A minibinder against a bacterial 2-dehydro-3-deoxygluconokinase

The surface our binder covers is an exposed strand of a bacterial 2-dehydro-3-deoxygluconokinase, together with the loop that follows it and the helices on either side. The binder, 69 residues long, lays its fifth strand alongside that target strand.

Here is the target: MEAIAAARAANVTVSIDLNYRAKLWSTEEAYRWMHQFVQQAQVLITTEEDANKVLRIAETDYALVARRLAETYPNLQVVAITLRENPLVWLNKWTAIAYASGKLYQTRTYEVEIVDRLGAGDAFAAGLIHGLLENDVQKGLDWGVAISALKHSIPGDFAWVTATEVEGLLSSPQLRISR

And here is the starting binder: SREVYFELRLGDFVIRVRFEIDDDDDDDRRPVDTAEFEDPETGRVITLLFRLYVNKKGRKILNINVSLS

Predicted starting complex, target first:
């Protein structure tokens, strides 16, 4: 608590990005820790599944999930939910939503042939936070999904995605990404 | 370069995070630090990955990736 107070006094916003893997952790064990982390944040990045299973949000509509999270944790200023659909084993539809100040934000959905999933969540967070640093939720959402979509097409856990590549994707009508 | 320190208190744990900010504002590289601690009831490990994002105006967002695996 003292570190969070010091960060807020230094004008530092805290963002929490949840990664729940169900192998050895029960949802009760996960809730016990994640609930505490989320209470100390202003930005939450999660999935519908993790919000339901870990944070105990009983909504099925993505916009309702985001709103319920903001109501449950009034400390949150921004809630972002990444959305994945897998119509084929090697193909994903990627997008996200954000909820901030009573407004729902949406962005483009990309179709991505999966080369490697590693680091895609980190890519989304980086793009979102870039926009939030400019107080532009829509830009953060657009960039986060675009960077994450590009990362899925790159092998390995390390990605060099340039601002030029992101801007090129955002200005293009093409919604399918393959390498 | 400047150093920025944060401490997080999570129950009985205190996590200290130290970042170094490059004085060259053209580089948006982000320092990364990690912490691991064990749930005393289960022995399972919680991993935290910290990244500090700073823009040229000095706004700061600390991202904490929380992994339960």
């Amino acid at each position: 608590m003292e570190a969070i107070a010091a960060a807020r006094a230094a004008n530092v916003t805290v963002s929490i990005d949840l990664n729940y893997r169900a192998k050895l952790w029960s949802t009760e064990e996960a809730y016990r820790w994640m609930h505490q982390f989320v209470q100390q944040a202003q930005v939450l990045i999660t999935t519908e599944e993790d919000a339901n299973k870990v944070l105990r949000i009983a909504e099925t509509d993505y916009a309702l999930v985001a709103r319920r999270l903001a109501e449950t944790y009034p400390n949150l200023q921004v809630v972002a939910i990444t959305l994945r659909e897998n119509p084929l084993v090697w193909l994903n539809k990627w997008t996200a939503i954000a909820y901030a100040s009573g407004k729902l934000y949406q962005t483009r959905t990309y179709e991505v042939e999966i080369v490697d999933r590693l680091g895609a969540g980190d890519a989304f967070a980086a793009g979102l936070i870039h926009g939030l640093l400019e107080n532009d939720v829509q830009k953060g959402l657009d960039w986060g999904v675009a960077i994450s979509a590009l990362k899925h097409s790159i092998p390995g856990d390390f990605a060099w995605v340039t601002a030029t590549e992101v801007e090129g994707l955002l200005s293009s009508p093409q919604l399918r990404i393959s390498r | 370069s400047r150093e920025v320190y944060f401490e997080l208190r999570l129950g009985d744990f205190v996590i200290r995070v130290r970042f170094e900010i490059d004085d060259d504002d053209d580089d948006d590289r982000r320092p990364v630090d990690t912490a691991e601690f064990e749930d005393p009831e289960t022995g399972r490990v919680i991993t935290l990955l910290f990244r500090l994002y700073v823009n040229k105006k000095g706004r700061k967002i600390l991202n904490i990736n929380v992994s339960l695996s």

All structures and outcomes are computed, with a modelled interface rather than an experiment deciding each verdict. Each round makes replacements in the best binder so far, the incumbent, and is judged against it.

We begin with Glu7Arg, which, from what the model says, likely diminishes binding. The binder's glutamate rests against target Ala3, while the arginine variant cannot be placed reliably. Charge reversal may be responsible, but the contacts cannot tell us.

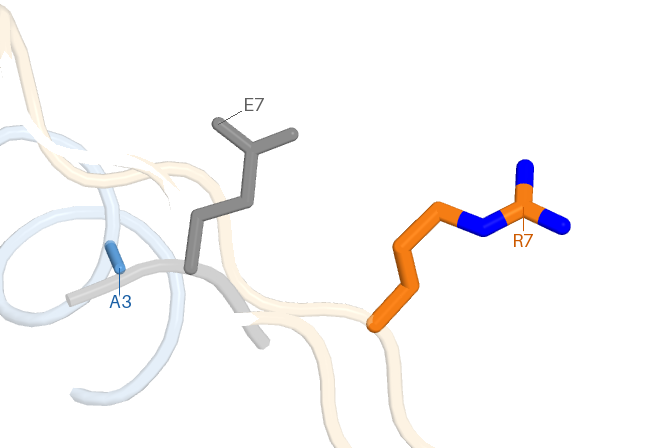
Glu7Arg near target Ala3, overlaid on the earlier pose, with the old side chain gray, the new one orange and the target blue. In every panel, a dashed line is a polar contact in that particular model; some don't hold up in repeat predictions, and the text doesn't count them.

With Leu68Phe + Ser69Asn, predicted affinity increases. The binder's leucine touches target Trp25, Ala30 and Met34; phenylalanine keeps these and adds Tyr20 and Trp33, plausibly filling an aromatic pocket more completely. The new asparagine makes a backbone hydrogen bond to target Trp25, which serine only grazes. Either could contribute, and both enter the incumbent.

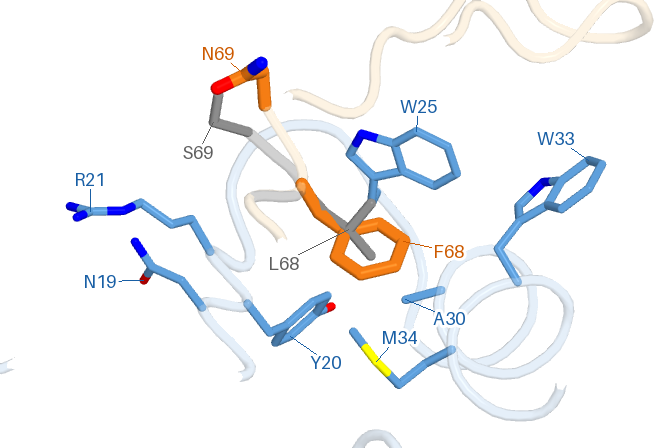
Leu68Phe + Ser69Asn with target Tyr20, Trp25, Ala30, Trp33 and Met34.

If the binder takes on Val4Thr + Phe37Asn, its engagement with the target will likely be severely impaired. Binder Val4 has no stable contact, but binder Phe37, on the third strand, leans on target Trp33. The variant has no dependable pose. Losing that ring is a plausible cause, though either polar replacement could disturb the fold.

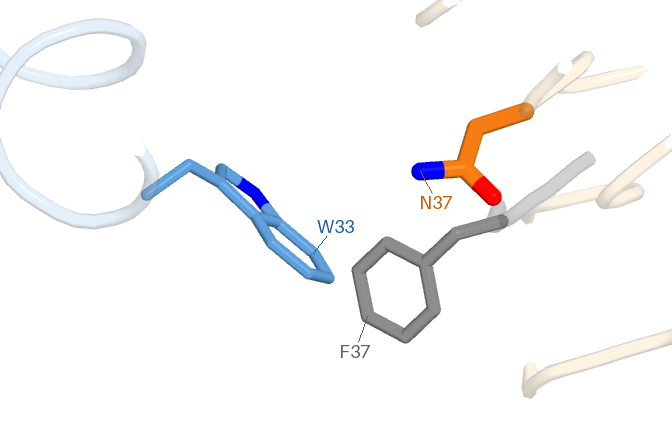
Phe37Asn beside target Trp33.

Leu8Lys + Val66Ile is predicted to weaken binding greatly. The binder's leucine lies against target Phe37 and Gln40, whereas lysine turns to Glu2. Isoleucine keeps valine's contacts and adds target Ile16, but the binder's third strand loosens its hold on target Trp33. I suspect the charge at a greasy site, although neither change is tested alone.

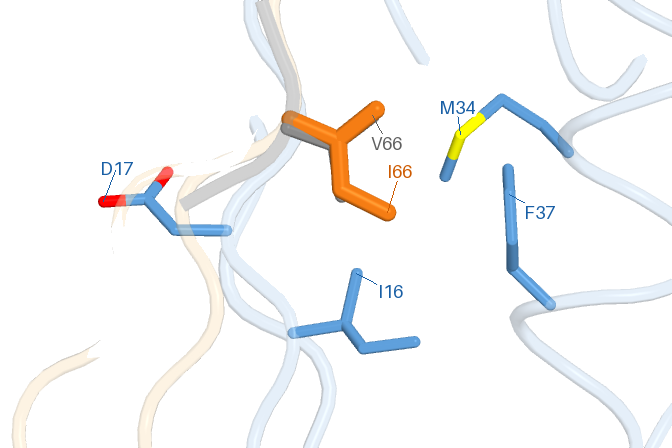
Val66Ile with target Ile16, Asp17, Met34 and Phe37.

The expected effect of Arg51Lys + Lys60Met on affinity is beneficial. Binder position 51 keeps its salt bridge to target Asp122, and position 60 still touches target Val12 and pairs with Thr13. Methionine may suit a valine neighbor, but unchanged contacts leave the gain unexplained. We carry both forward.

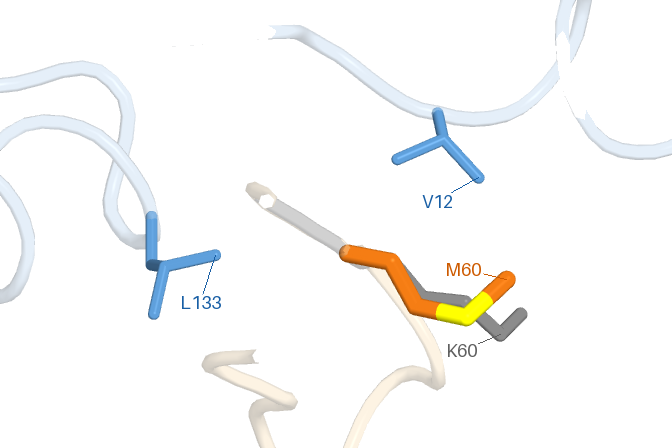
Lys60Met with target Val12 and Leu133.

One would expect the Leu62Val variant to bind more weakly than the incumbent. Valine preserves backbone bonds to target Thr13 and Ser15 and even adds contacts with Val12 and Val14. Farther along, however, binder Val66 and Phe68 lose their backbone bonds to target Asn19. Perhaps the shorter side chain changes how the whole strand sits.

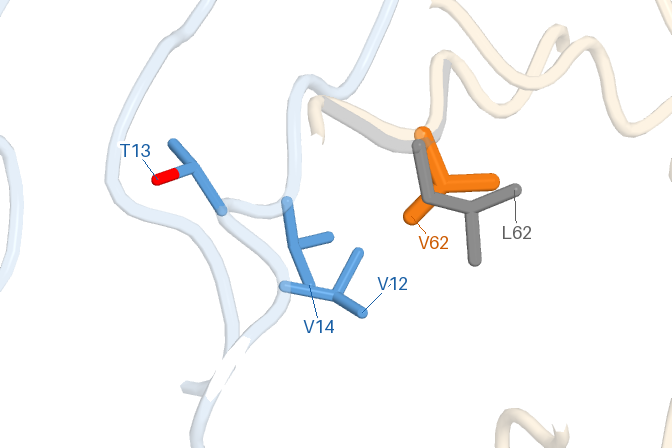
Leu62Val with target Val12, Thr13 and Val14.

The model suggests that Leu62Ala + Phe68Leu likely diminishes binding. Alanine retains the local backbone pairing, but leucine at binder position 68 touches only target Trp25, giving up the rest of the pocket and the bonds to Asn19 and Ala22. This fits a preference for the ring, though shortening position 62 may also cost something.

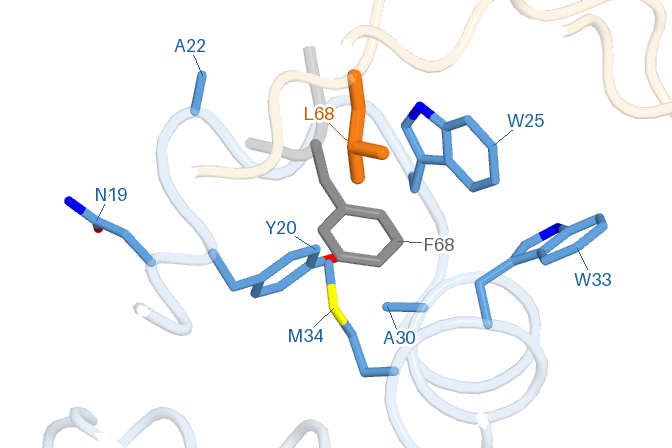
Phe68Leu with target Tyr20, Trp25, Ala30, Trp33 and Met34.

Following Val4Ile + Arg44Trp, computed affinity decreases. Isoleucine finds no lasting partner where valine brushes target Arg8 and Val12. On the binder's fourth strand, tryptophan keeps arginine's contacts with target Leu24 and Trp25 and adds Ser26, but cannot form its salt bridge to Glu29. The extra surface may be poor compensation for that charge pair.

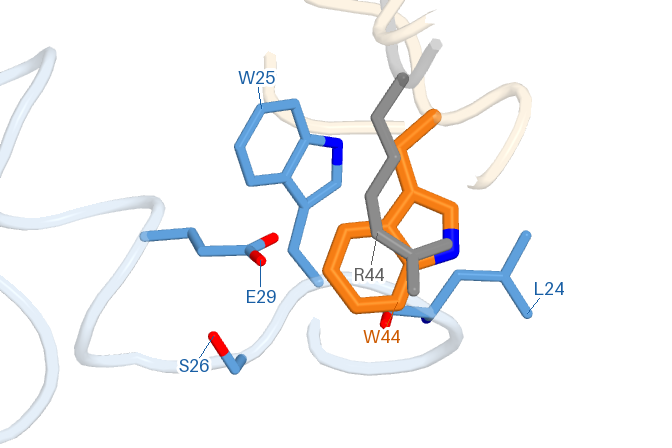
Arg44Trp with target Leu24, Trp25, Ser26 and Glu29.

Give the binder Tyr53Leu + Val66Arg, and engagement will likely be badly impaired. Its tyrosine covers Ala126 and Ile129 on a target helix, and its valine nestles among target Ile16, Leu18 and Phe37. The model cannot place the variant with confidence. Burying a charge there would be costly, but the lost ring may matter too.

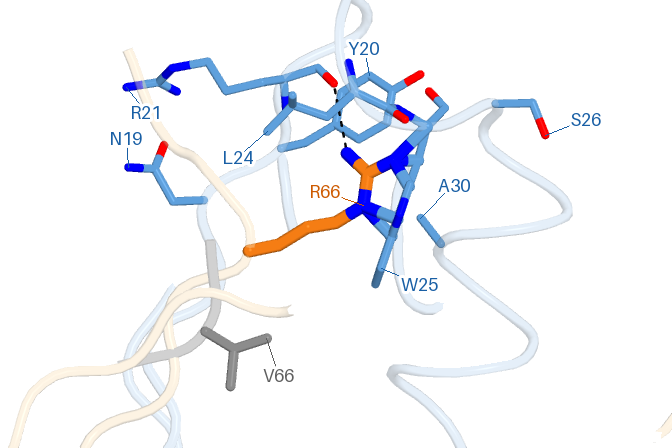
Val66Arg with target Asn19, Tyr20, Arg21, Leu24 and Trp25.

Val4Gln + Asn69Phe weakens predicted binding by a large margin. Glutamine makes no persistent contact. The terminal phenylalanine meets target Arg21 and makes backbone bonds with Leu24 and Trp25, where asparagine bonds only to Trp25. These added contacts do not explain the loss.

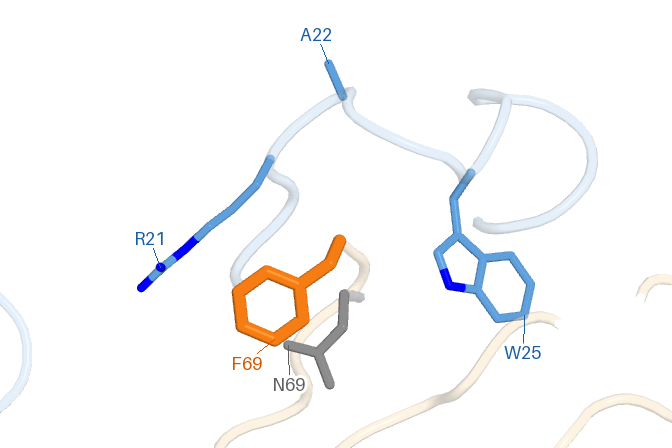
Asn69Phe with target Arg21, Ala22 and Trp25.

For Glu7Leu + Val66Asn, the modelled effect on affinity is detrimental. Binder position 7 trades a glancing touch on target Gln40 for one on Glu2. Asparagine gives up valine's hydrophobic partners and its backbone bonds to target Asp17 and Asn19, touching only Met34 as the pose shifts. A polar amide seems ill suited to this patch.

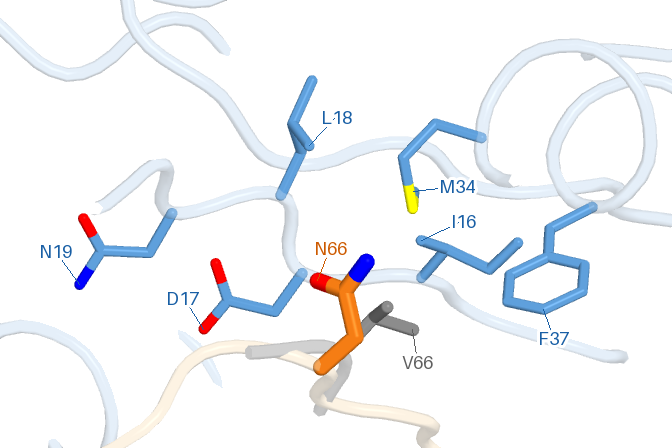
Val66Asn with target Ile16, Asp17, Leu18, Asn19, Met34 and Phe37.

We would expect the Ile64Tyr variant to bind about as tightly as the incumbent. Both side chains lie against target Val14 and Ile16, and the backbone stays paired with Ser15 and Asp17. There is apparently room for a ring but no reward, so isoleucine stays.

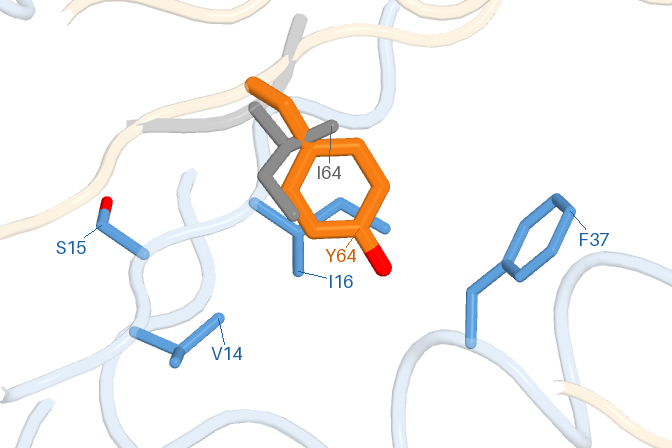
Ile64Tyr with target Val14, Ser15, Ile16 and Phe37.

According to the model, Ile64Thr + Asn69Leu likely reduces binding. Threonine keeps the backbone pairing but loses touch with target Val14 and Ile16, while leucine drops the bond to target Trp25. Binder position 64 may need hydrophobic bulk, which both isoleucine and tyrosine supply, but the two losses cannot be separated.

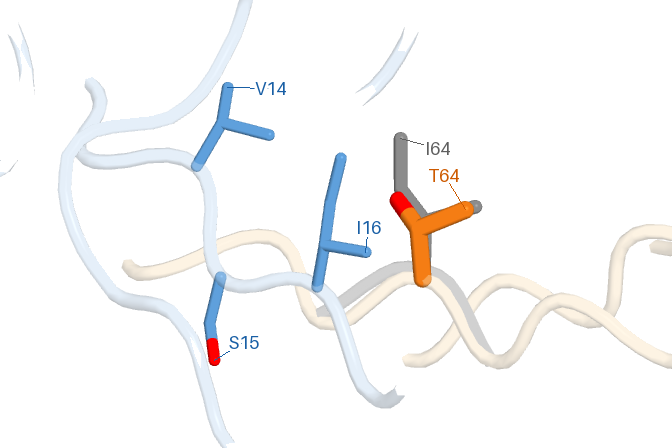
Ile64Thr with target Val14, Ser15 and Ile16.

After Ser67Lys, predicted affinity falls. The binder's serine skims target Asn19, and lysine finds no regular partner. Binder Leu8 also loses target Phe37, while other contacts form. The cause is unclear, though a long, charged side chain may sit awkwardly here.

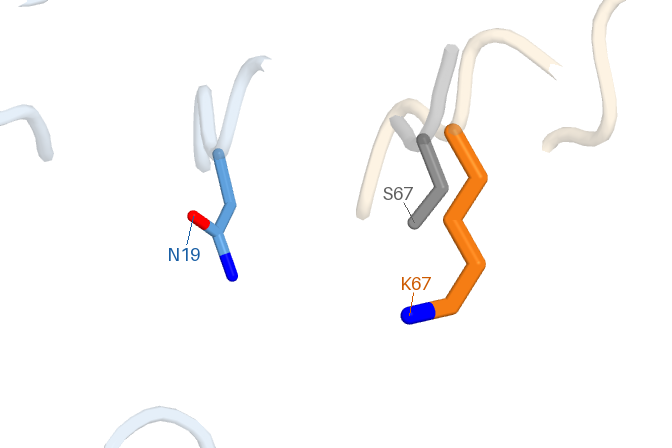
Ser67Lys beside target Asn19.

If the binder takes on Glu7Asp, its engagement will likely be enhanced. Either acid only brushes target Gln40. Elsewhere, binder Pro40 gains contact with target Trp33 and binder Phe68 gains a backbone bond to target Arg21, while binder Leu8 loses target Gln40. The benefit therefore looks indirect, and the aspartate joins the incumbent.

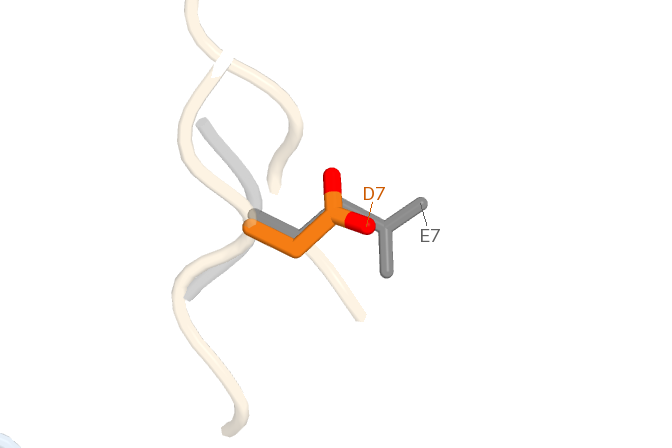
Glu7Asp, with no target residue close enough to be drawn.

Tyr5Phe + Ser67Arg is computed to weaken binding. Without its hydroxyl, the binder's ring no longer stays against target Ala9, and arginine, like serine, merely grazes target Asn19. Binder Lys51 loses its salt bridge, and binder Phe68 its bond to target Arg21. This echoes the lysine at position 67, though the ring change may contribute.

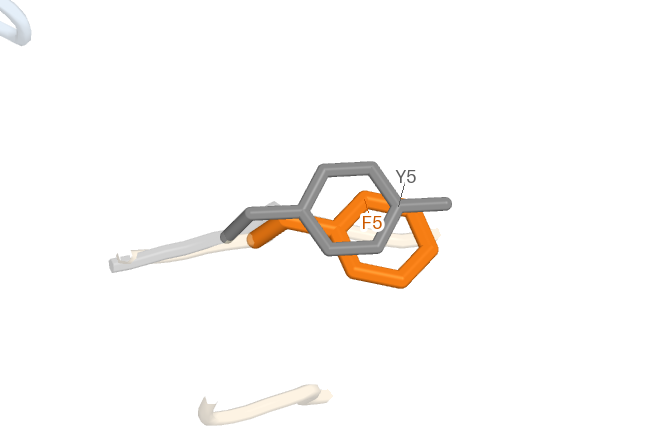
Tyr5Phe, with the old binder overlaid on the new pose and no target residue near enough to draw.

From Leu10Ile + Met60Thr, essentially no effect on affinity is expected. Isoleucine meets target Trp33 and Phe37 just as leucine does. Threonine exchanges methionine's contact with target Val12 for a hydrogen bond to the backbone of Asn11, perhaps an even trade. The incumbent stands.

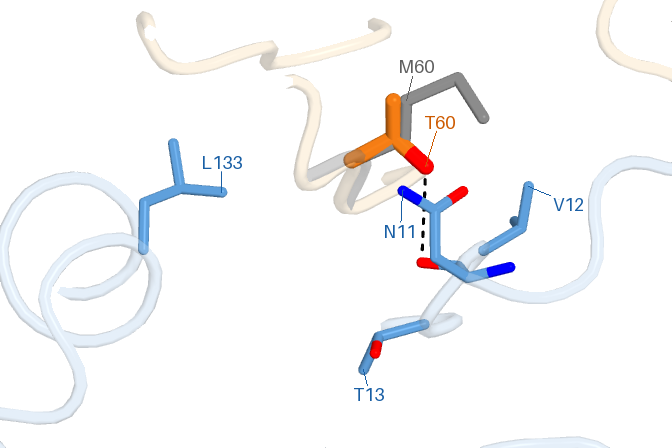
Met60Thr with target Asn11, Val12, Thr13 and Leu133.

One would expect the Asn55Ser variant to bind more weakly. The binder's asparagine hydrogen-bonds to the backbone of target Leu133, at the end of a helix. Serine still touches that residue but seems too short to make the bond, and binder Tyr53 also loses target His130.

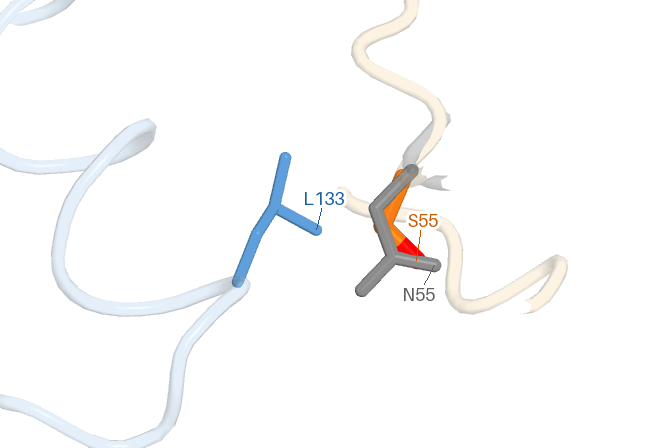
Asn55Ser beside target Leu133.

Our best design thus carries Glu7Asp + Arg51Lys + Lys60Met + Leu68Phe + Ser69Asn. It has a confidently modelled interface and is predicted to bind far better than the start.

Its sequence is: SREVYFDLRLGDFVIRVRFEIDDDDDDDRRPVDTAEFEDPETGRVITLLFKLYVNKKGRMILNINVSFN

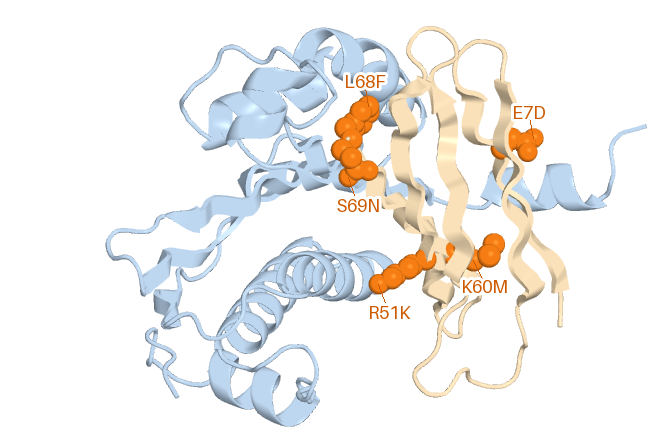
The final complex, with the target pale blue, the binder pale orange and the side chains that differ from the start as orange spheres.

So what does this target want? The predictions favor a binder strand, positions 60 to 68, paired with the target backbone from Thr13 to Arg21. Along it they favor leucine at 62, a sizeable hydrophobic residue at 64, valine at 66, and phenylalanine at 68 among target Tyr20, Trp25 and Trp33.

Around that strand, the favored binder keeps hydrophobic residues at 8, 10 and 37 against target Phe37 and Trp33, and tyrosine at 53 against target Ile129. Its polar anchors are Arg44 to target Glu29, Lys51 to target Asp122, Asn55 to target Leu133 and Asn69 to target Trp25, and it has a short acid at 7. Many of these preferences rest on paired replacements and remain inferences.

The predictions argue against polar or charged residues at binder positions 8, 37 and 66, long basic ones at 7 and 67, and added contacts that come at the expense of strand pairing.